A helical surface rich in leucine, valine and isoleucine poses a problem of fit: a binder must shield nonpolar side chains from water while accommodating the charged and polar groups scattered among them. Here that surface belongs to the FlgN protein of Methylocapsa palsarum, and the binder is a 64-residue minibinder. Every structure and outcome below is predicted by a model, with no binding measured.

Target sequence: MWNDRDTEANAAQGELRIILNAFINSVERLEEVLEHETILLKQHKPIALYDFNHKKSHGLLEFSRAMIALRALDPAAADSTANAPLIRLRSKLNENLTILQTHLEAVGAVAASIARAIQEHDSDGTYSQSINTNGRQR

Starting binder: MRRRRRRVLMRAYEYASQMYFPLFLYIMIDPDGDGDSEGLRELAEEIEKFMSEIERELEEEEER

Predicted starting complex, target first:
């Protein structure tokens, strides 16, 4: 018949667009925090790392709320539309992790002890974890 | 000597704390990745244990 169902669908589309924009904005804010920290770490400037934790926690909460809302409204749209922003965010996370790990390793024996314990896990799993995770084939 | 050890512990704690965030976020946005998520989750747990040990050691120094 007419558009009574279309009116409800149009309202849902409008809500989806708002939530998608909020999600994309939250990703961009996380990227900005990560890029800023990464740049300062690469310049070896003394930075207030603890103050960055506050910005990161706030950004994570905002992102988590937006992601949950998006998946609740339209899971298919979340998977398809959010893909490119999330790939970009993941790249920034890898860069941030790498530079943080470099600094941690440079701090001394305590950091080296962590890295060695992690390497022992990887070494213990090198022949069993990297290839055989699903099969455990020794 | 004690001041140097405390300074190294605090710096290691700060960097470890900063690593926890990108590790956790990476796992959250790529739970079904190429398998790196499982290893990263284990790394995040090891970092959390490490930070807890540092907190414990710093607390003991204050009680003295």

Each trial makes one mutation in the incumbent, the best design so far, which is initially the starting binder.

Following the mutation of tyrosine 26 to tryptophan, the binder is predicted to bind about as strongly as before. Tyr26, on its first helix, rests against target Arg90, Leu93 and Asn94. The larger ring exchanges Arg90 for Leu97, apparently an even trade, and the incumbent stays.

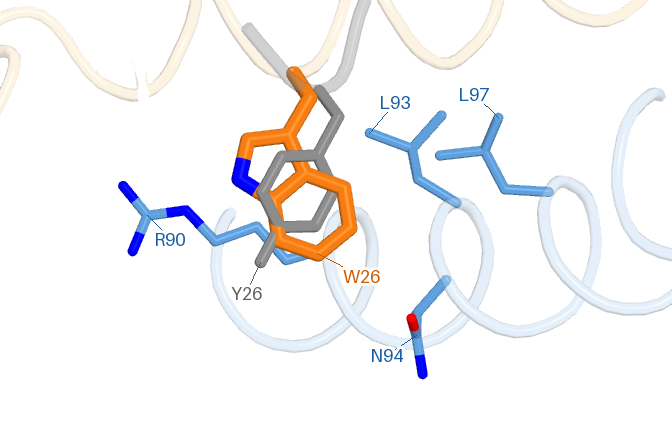
Tyrosine 26 to tryptophan, with the old side chain in gray, the new one in orange, and target Arg90, Leu93, Asn94 and Leu97 in blue. Here and below, any dashes link polar atoms that lie close in one sampled model; a bond that most other predictions lack is treated as absent in the text.

With leucine 9 to alanine, the modelled grip is about the same. Neither side chain at this first-helix position makes lasting contact with the target, which may be why trimming it matters little. Binder Pro22 gains a contact with target Leu93, but the mutation is not kept.

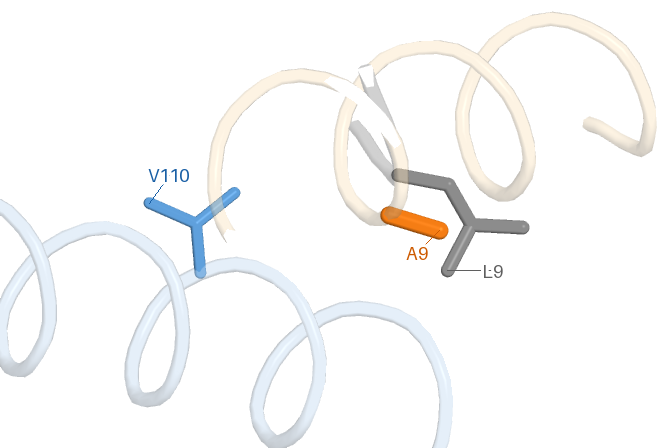
Leucine 9 to alanine, shown with target Val110.

The next trial concerns glutamine 18 to asparagine: predicted binding holds. Midway along the first helix, glutamine lies against target Leu49 and Leu100 and hydrogen-bonds to Asn53 and Lys56. The shorter amide bonds to Glu37, Lys56 and the Leu49 backbone. Elsewhere, binder Met1 and Arg11 gain contacts while binder Phe21 loses some. These changes seem to cancel, and the incumbent stands.

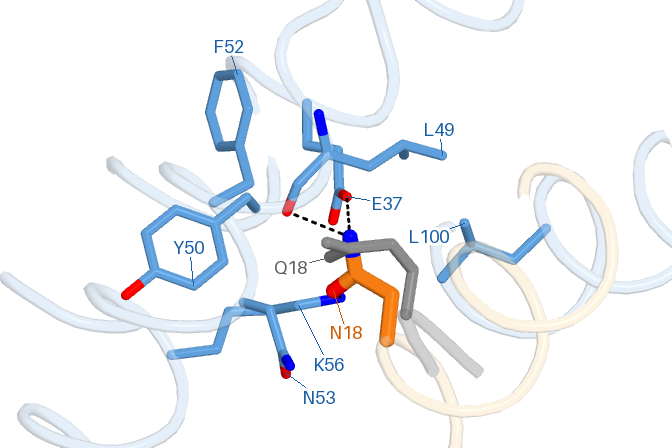
Glutamine 18 to asparagine, with target Glu37, Leu49, Asn53, Lys56 and Leu100.

Following methionine 19 to glutamine, computed binding is about as strong as before. This first-helix methionine touches target Leu97, Leu100, Gln101 and Leu104, of which the polar glutamine retains Leu97 and Leu100. New contacts from binder Val8 to target Ile114 and binder Met28 to target Ser64 may compensate. Methionine stays.

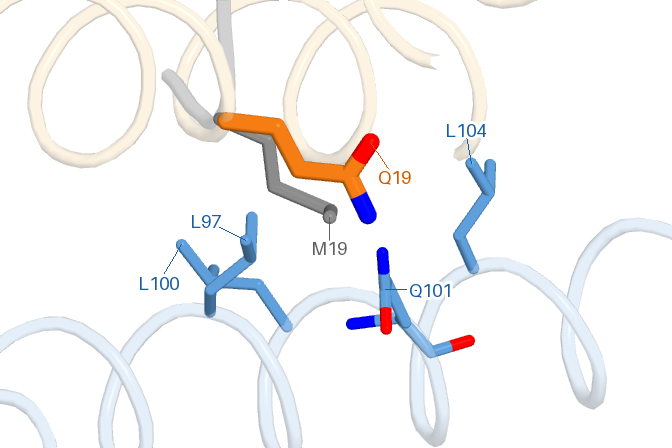
Methionine 19 to glutamine, with the old binder overlaid on the new pose beside target Leu97, Leu100, Gln101 and Leu104.

With phenylalanine 21 to leucine, the binder is predicted to grip the target worse. The ring reaches from the first helix into a pocket formed by target Leu30, Leu34, Lys56 and Leu60, whereas leucine meets only Lys56. The binder also shifts, and its Met19 leaves target Leu104. Leucine is probably too short to fill the pocket, and it is discarded.

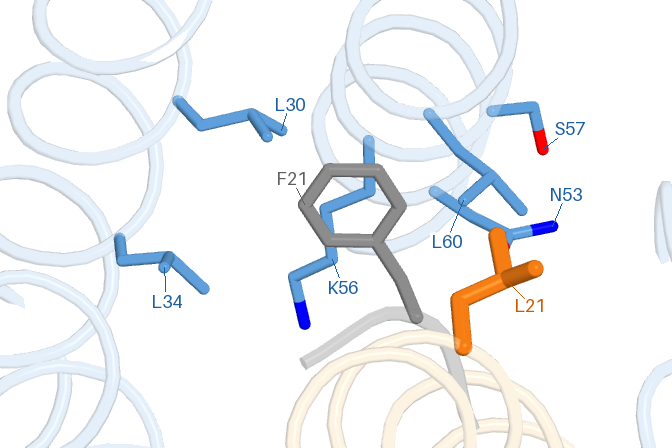
Phenylalanine 21 to leucine, with target Leu30, Leu34, Lys56 and Leu60.

For leucine 9 to phenylalanine, the prediction is that binding holds. Where leucine has no stable partner, the ring reaches target Ala111, and the binder settles in a different position. The added nonpolar contact brings no net benefit, so the incumbent remains.

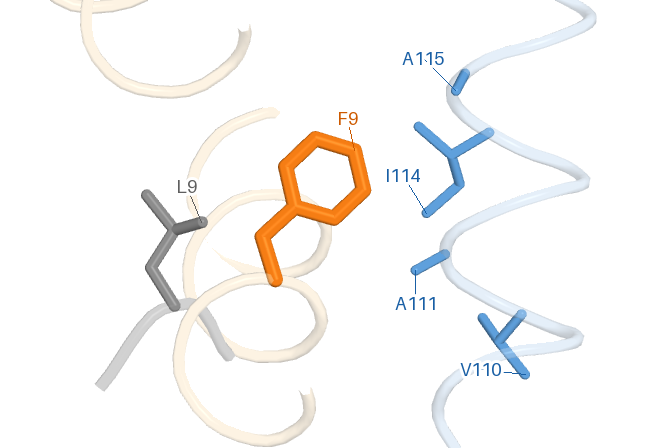
Leucine 9 to phenylalanine, with target Val110, Ala111, Ile114 and Ala115.

Following aspartate 30 to alanine, the binder is predicted to bind far more strongly. Asp30, in the loop after its first helix, forms a salt bridge with target Arg90, which alanine only grazes. Binder Met1 gains target Ile118 and binder Pro22 gains target Leu93, while binder Met19 loses target Leu104.

These contacts do not readily explain so large a gain. An exposed salt bridge often barely repays the cost of stripping water from its charges, and alanine may also let the helix end sit more favorably. This design becomes the incumbent.

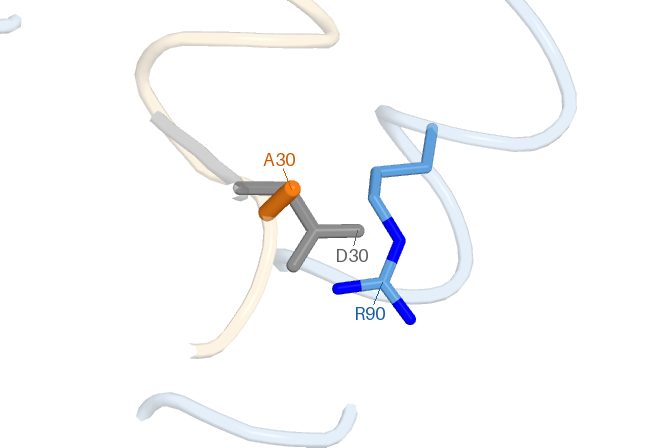
Aspartate 30 to alanine, with the old binder overlaid on the new pose beside target Arg90.

With alanine 12 to methionine, the computed grip is worse. This first-helix alanine just brushes target Leu104 and Val107, while methionine presses against both and against Gly108. However, binder Val8 loses target Val110 and binder Ala16 loses target Leu104, suggesting that the extra bulk props the helices apart. Alanine is retained.

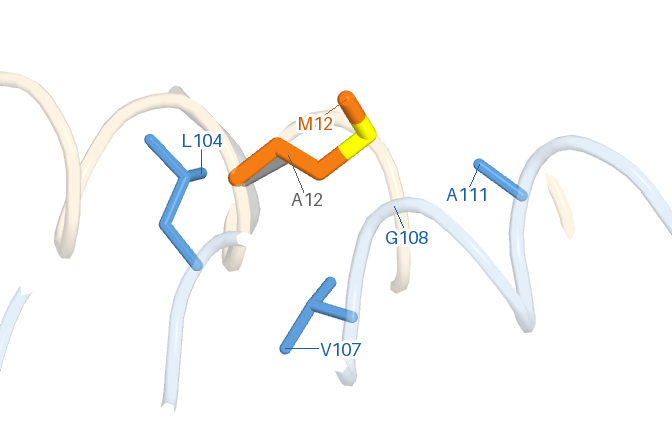
Alanine 12 to methionine, with target Leu104, Val107, Gly108 and Ala111.

The mutation in the next trial is phenylalanine 21 to tyrosine: predicted binding worsens sharply. The ring abandons the pocket of target Leu30, Leu34, Lys56 and Leu60 and lies against Asn53 and Ser57. Binder Gln18 rearranges its hydrogen bonds, and binder Pro22 loses target Leu93. Burying a hydroxyl among leucines is costly, which plausibly drives the ring out. The incumbent is unchanged.

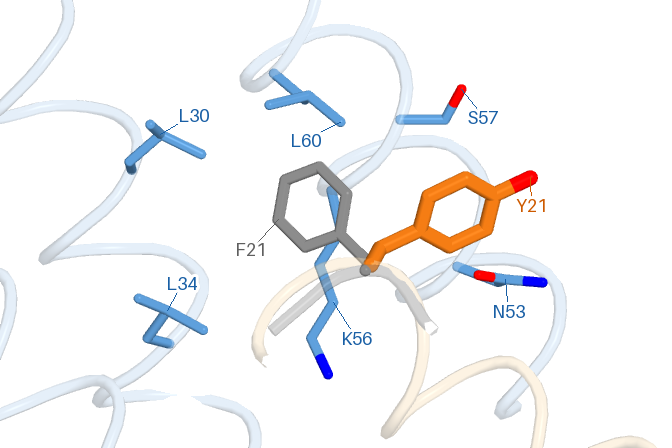
Phenylalanine 21 to tyrosine, with target Leu30, Leu34, Asn53, Lys56, Ser57 and Leu60.

Following alanine 16 to tryptophan, the binder is expected to bind far more weakly. The alanine methyl, on the first helix, sits against target Leu104. The mutant cannot be placed reliably on the target, so its contacts are unknown. Lack of room for the indole ring is a reasonable guess, and the mutation is dropped.

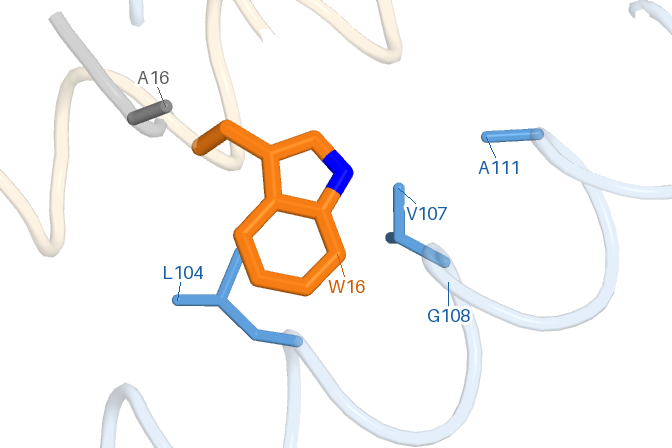
Alanine 16 to tryptophan, with target Leu104, Val107, Gly108 and Ala111.

With arginine 5 to tyrosine, the binder grips the target better in the prediction. Near the start of the first helix, arginine touches only target Ile114, while tyrosine spreads over Ala111, Ile114, Ala115 and Ile118. Binder Arg2 also reaches target Ile118. A broad ring likely covers this nonpolar patch better than a flexible, charged chain. Tyr5 joins Ala30 in the new incumbent.

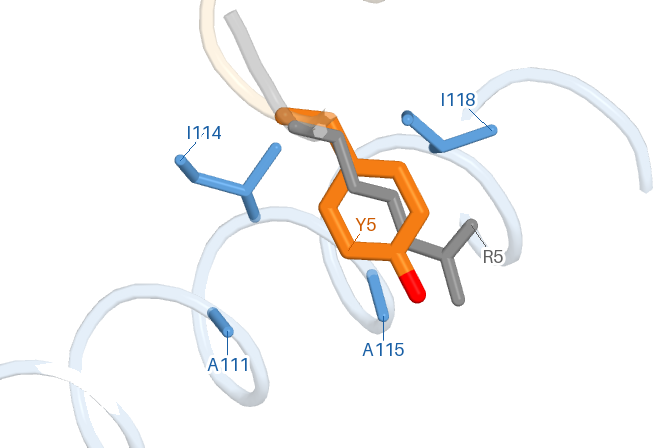
Arginine 5 to tyrosine, with target Ala111, Ile114, Ala115 and Ile118.

In the case of valine 8 to alanine, modelled binding holds. Valine, on the first helix, contacts target Val107, Val110 and Ala111, and alanine keeps only Ala111. The contacts do not explain why this loss is tolerated. Valine stays.

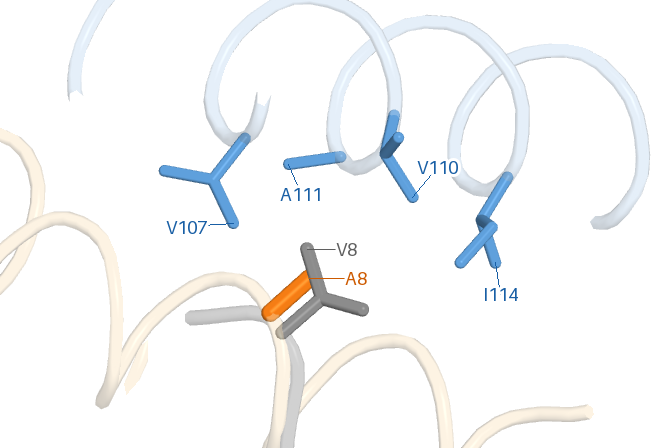
Valine 8 to alanine, with target Val107, Val110, Ala111 and Ile114.

Following phenylalanine 50 to arginine, predicted binding is about as strong as before. Both side chains reach from the binder's second helix to target Leu104, so arginine's hydrocarbon stem may stand in for the ring. The mutation is not carried forward.

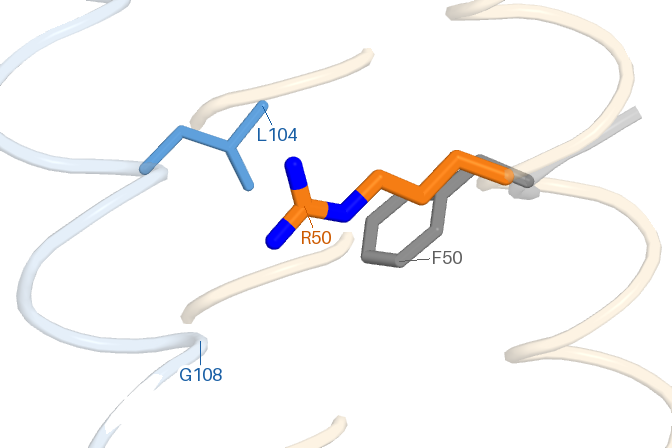
Phenylalanine 50 to arginine, with target Leu104 and Gly108.

With glutamine 18 to lysine, the expected grip is about the same. Lysine preserves the packing against target Leu49 and Leu100, but hydrogen-bonds to the Leu49 backbone in place of Lys56. Its positive charge sits near that of target Lys56, a repulsion the new bond may offset. The incumbent keeps glutamine.

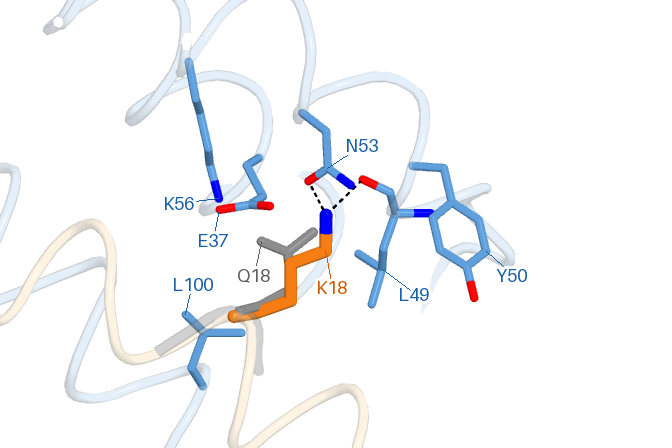
Glutamine 18 to lysine, with target Glu37, Leu49, Lys56 and Leu100.

When the mutation is arginine 4 to leucine, computed binding holds. Either residue leans on target Ile114 from the start of the first helix. Leucine finds no further partner, which may be why its nonpolar character adds nothing, and arginine remains.

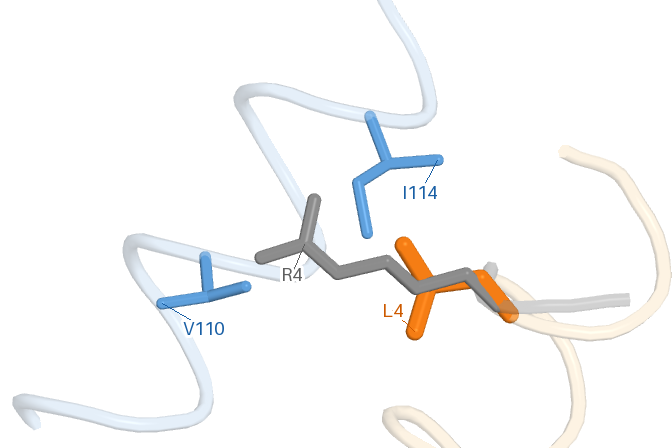
Arginine 4 to leucine, with target Val110 and Ile114.

Following tyrosine 26 to lysine, the binder is predicted to bind much as before. In the incumbent, tyrosine touches target Arg90 and Leu93. Lysine gives up Arg90, keeps Leu93 and hydrogen-bonds to Asn94, while binder Tyr15 and Met28 pick up target Leu41 and Leu60, respectively. A ring appears dispensable here, but the incumbent stands.

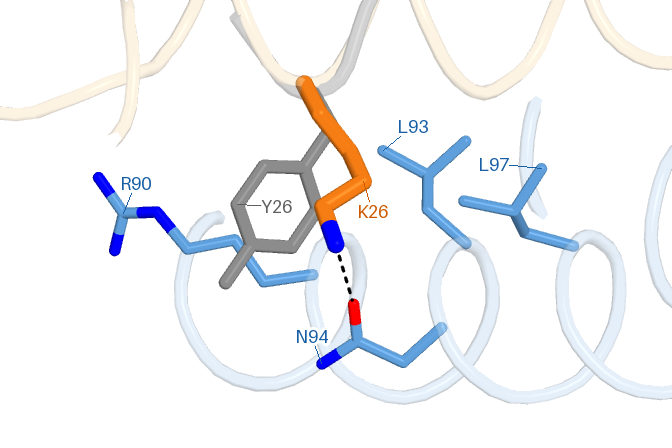
Tyrosine 26 to lysine, with target Arg90, Leu93, Asn94 and Leu97.

With phenylalanine 21 to methionine, the modelled grip is worse. Methionine retains target Lys56 but loses Leu30, Leu34 and Leu60, and binder Pro22 parts from target Leu93. A slim, flexible chain seems unable to fill the pocket as the ring does, so phenylalanine stays.

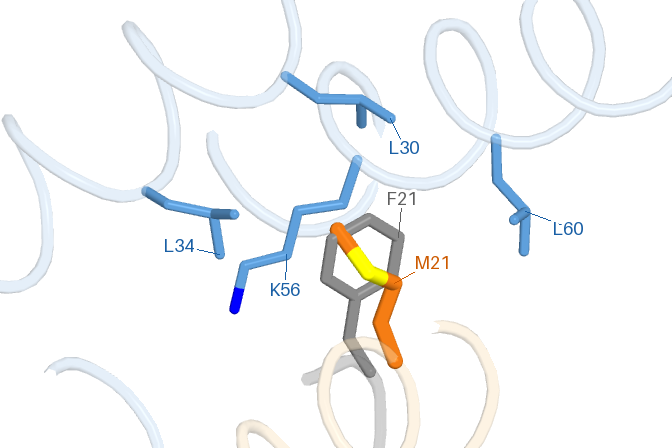
Phenylalanine 21 to methionine, with target Leu30, Leu34, Lys56 and Leu60.

The best design overall carries aspartate 30 to alanine and arginine 5 to tyrosine. It is predicted to bind far better than the starting binder, and its interface is modelled with confidence.

Final binder: MRRRYRRVLMRAYEYASQMYFPLFLYIMIAPDGDGDSEGLRELAEEIEKFMSEIERELEEEEER

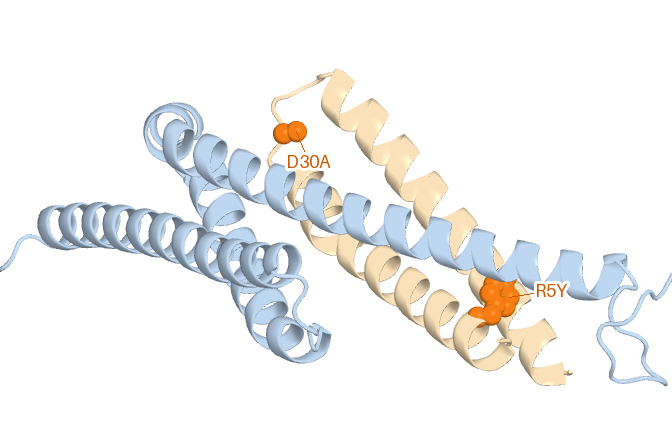
The whole final complex, with the target in pale blue, the binder in pale orange, and the mutated binder side chains Tyr5 and Ala30 as orange spheres.

The predictions favor a long binder helix with a mostly nonpolar face. Position 21 prefers phenylalanine, seated among target Leu30, Leu34, Lys56 and Leu60, over leucine, methionine and especially tyrosine. Position 5 does better with tyrosine than arginine on the target patch from Ala111 to Ile118, and position 30 does far better with alanine than aspartate, despite the lost salt bridge. Binder Tyr15, Pro22, Leu25 and Ile29 also carry the modelled interface, though no trial tests them.

Binder positions 4, 8, 9, 18, 19, 26 and 50 accept the replacements tried without predicted gain. Positions 12 and 16, facing target Leu104, favor alanine over the larger residues tried. On these predictions, the things to avoid in the binder are bulk at 12 and 16, a hydroxyl or a missing ring at 21, and aspartate at 30.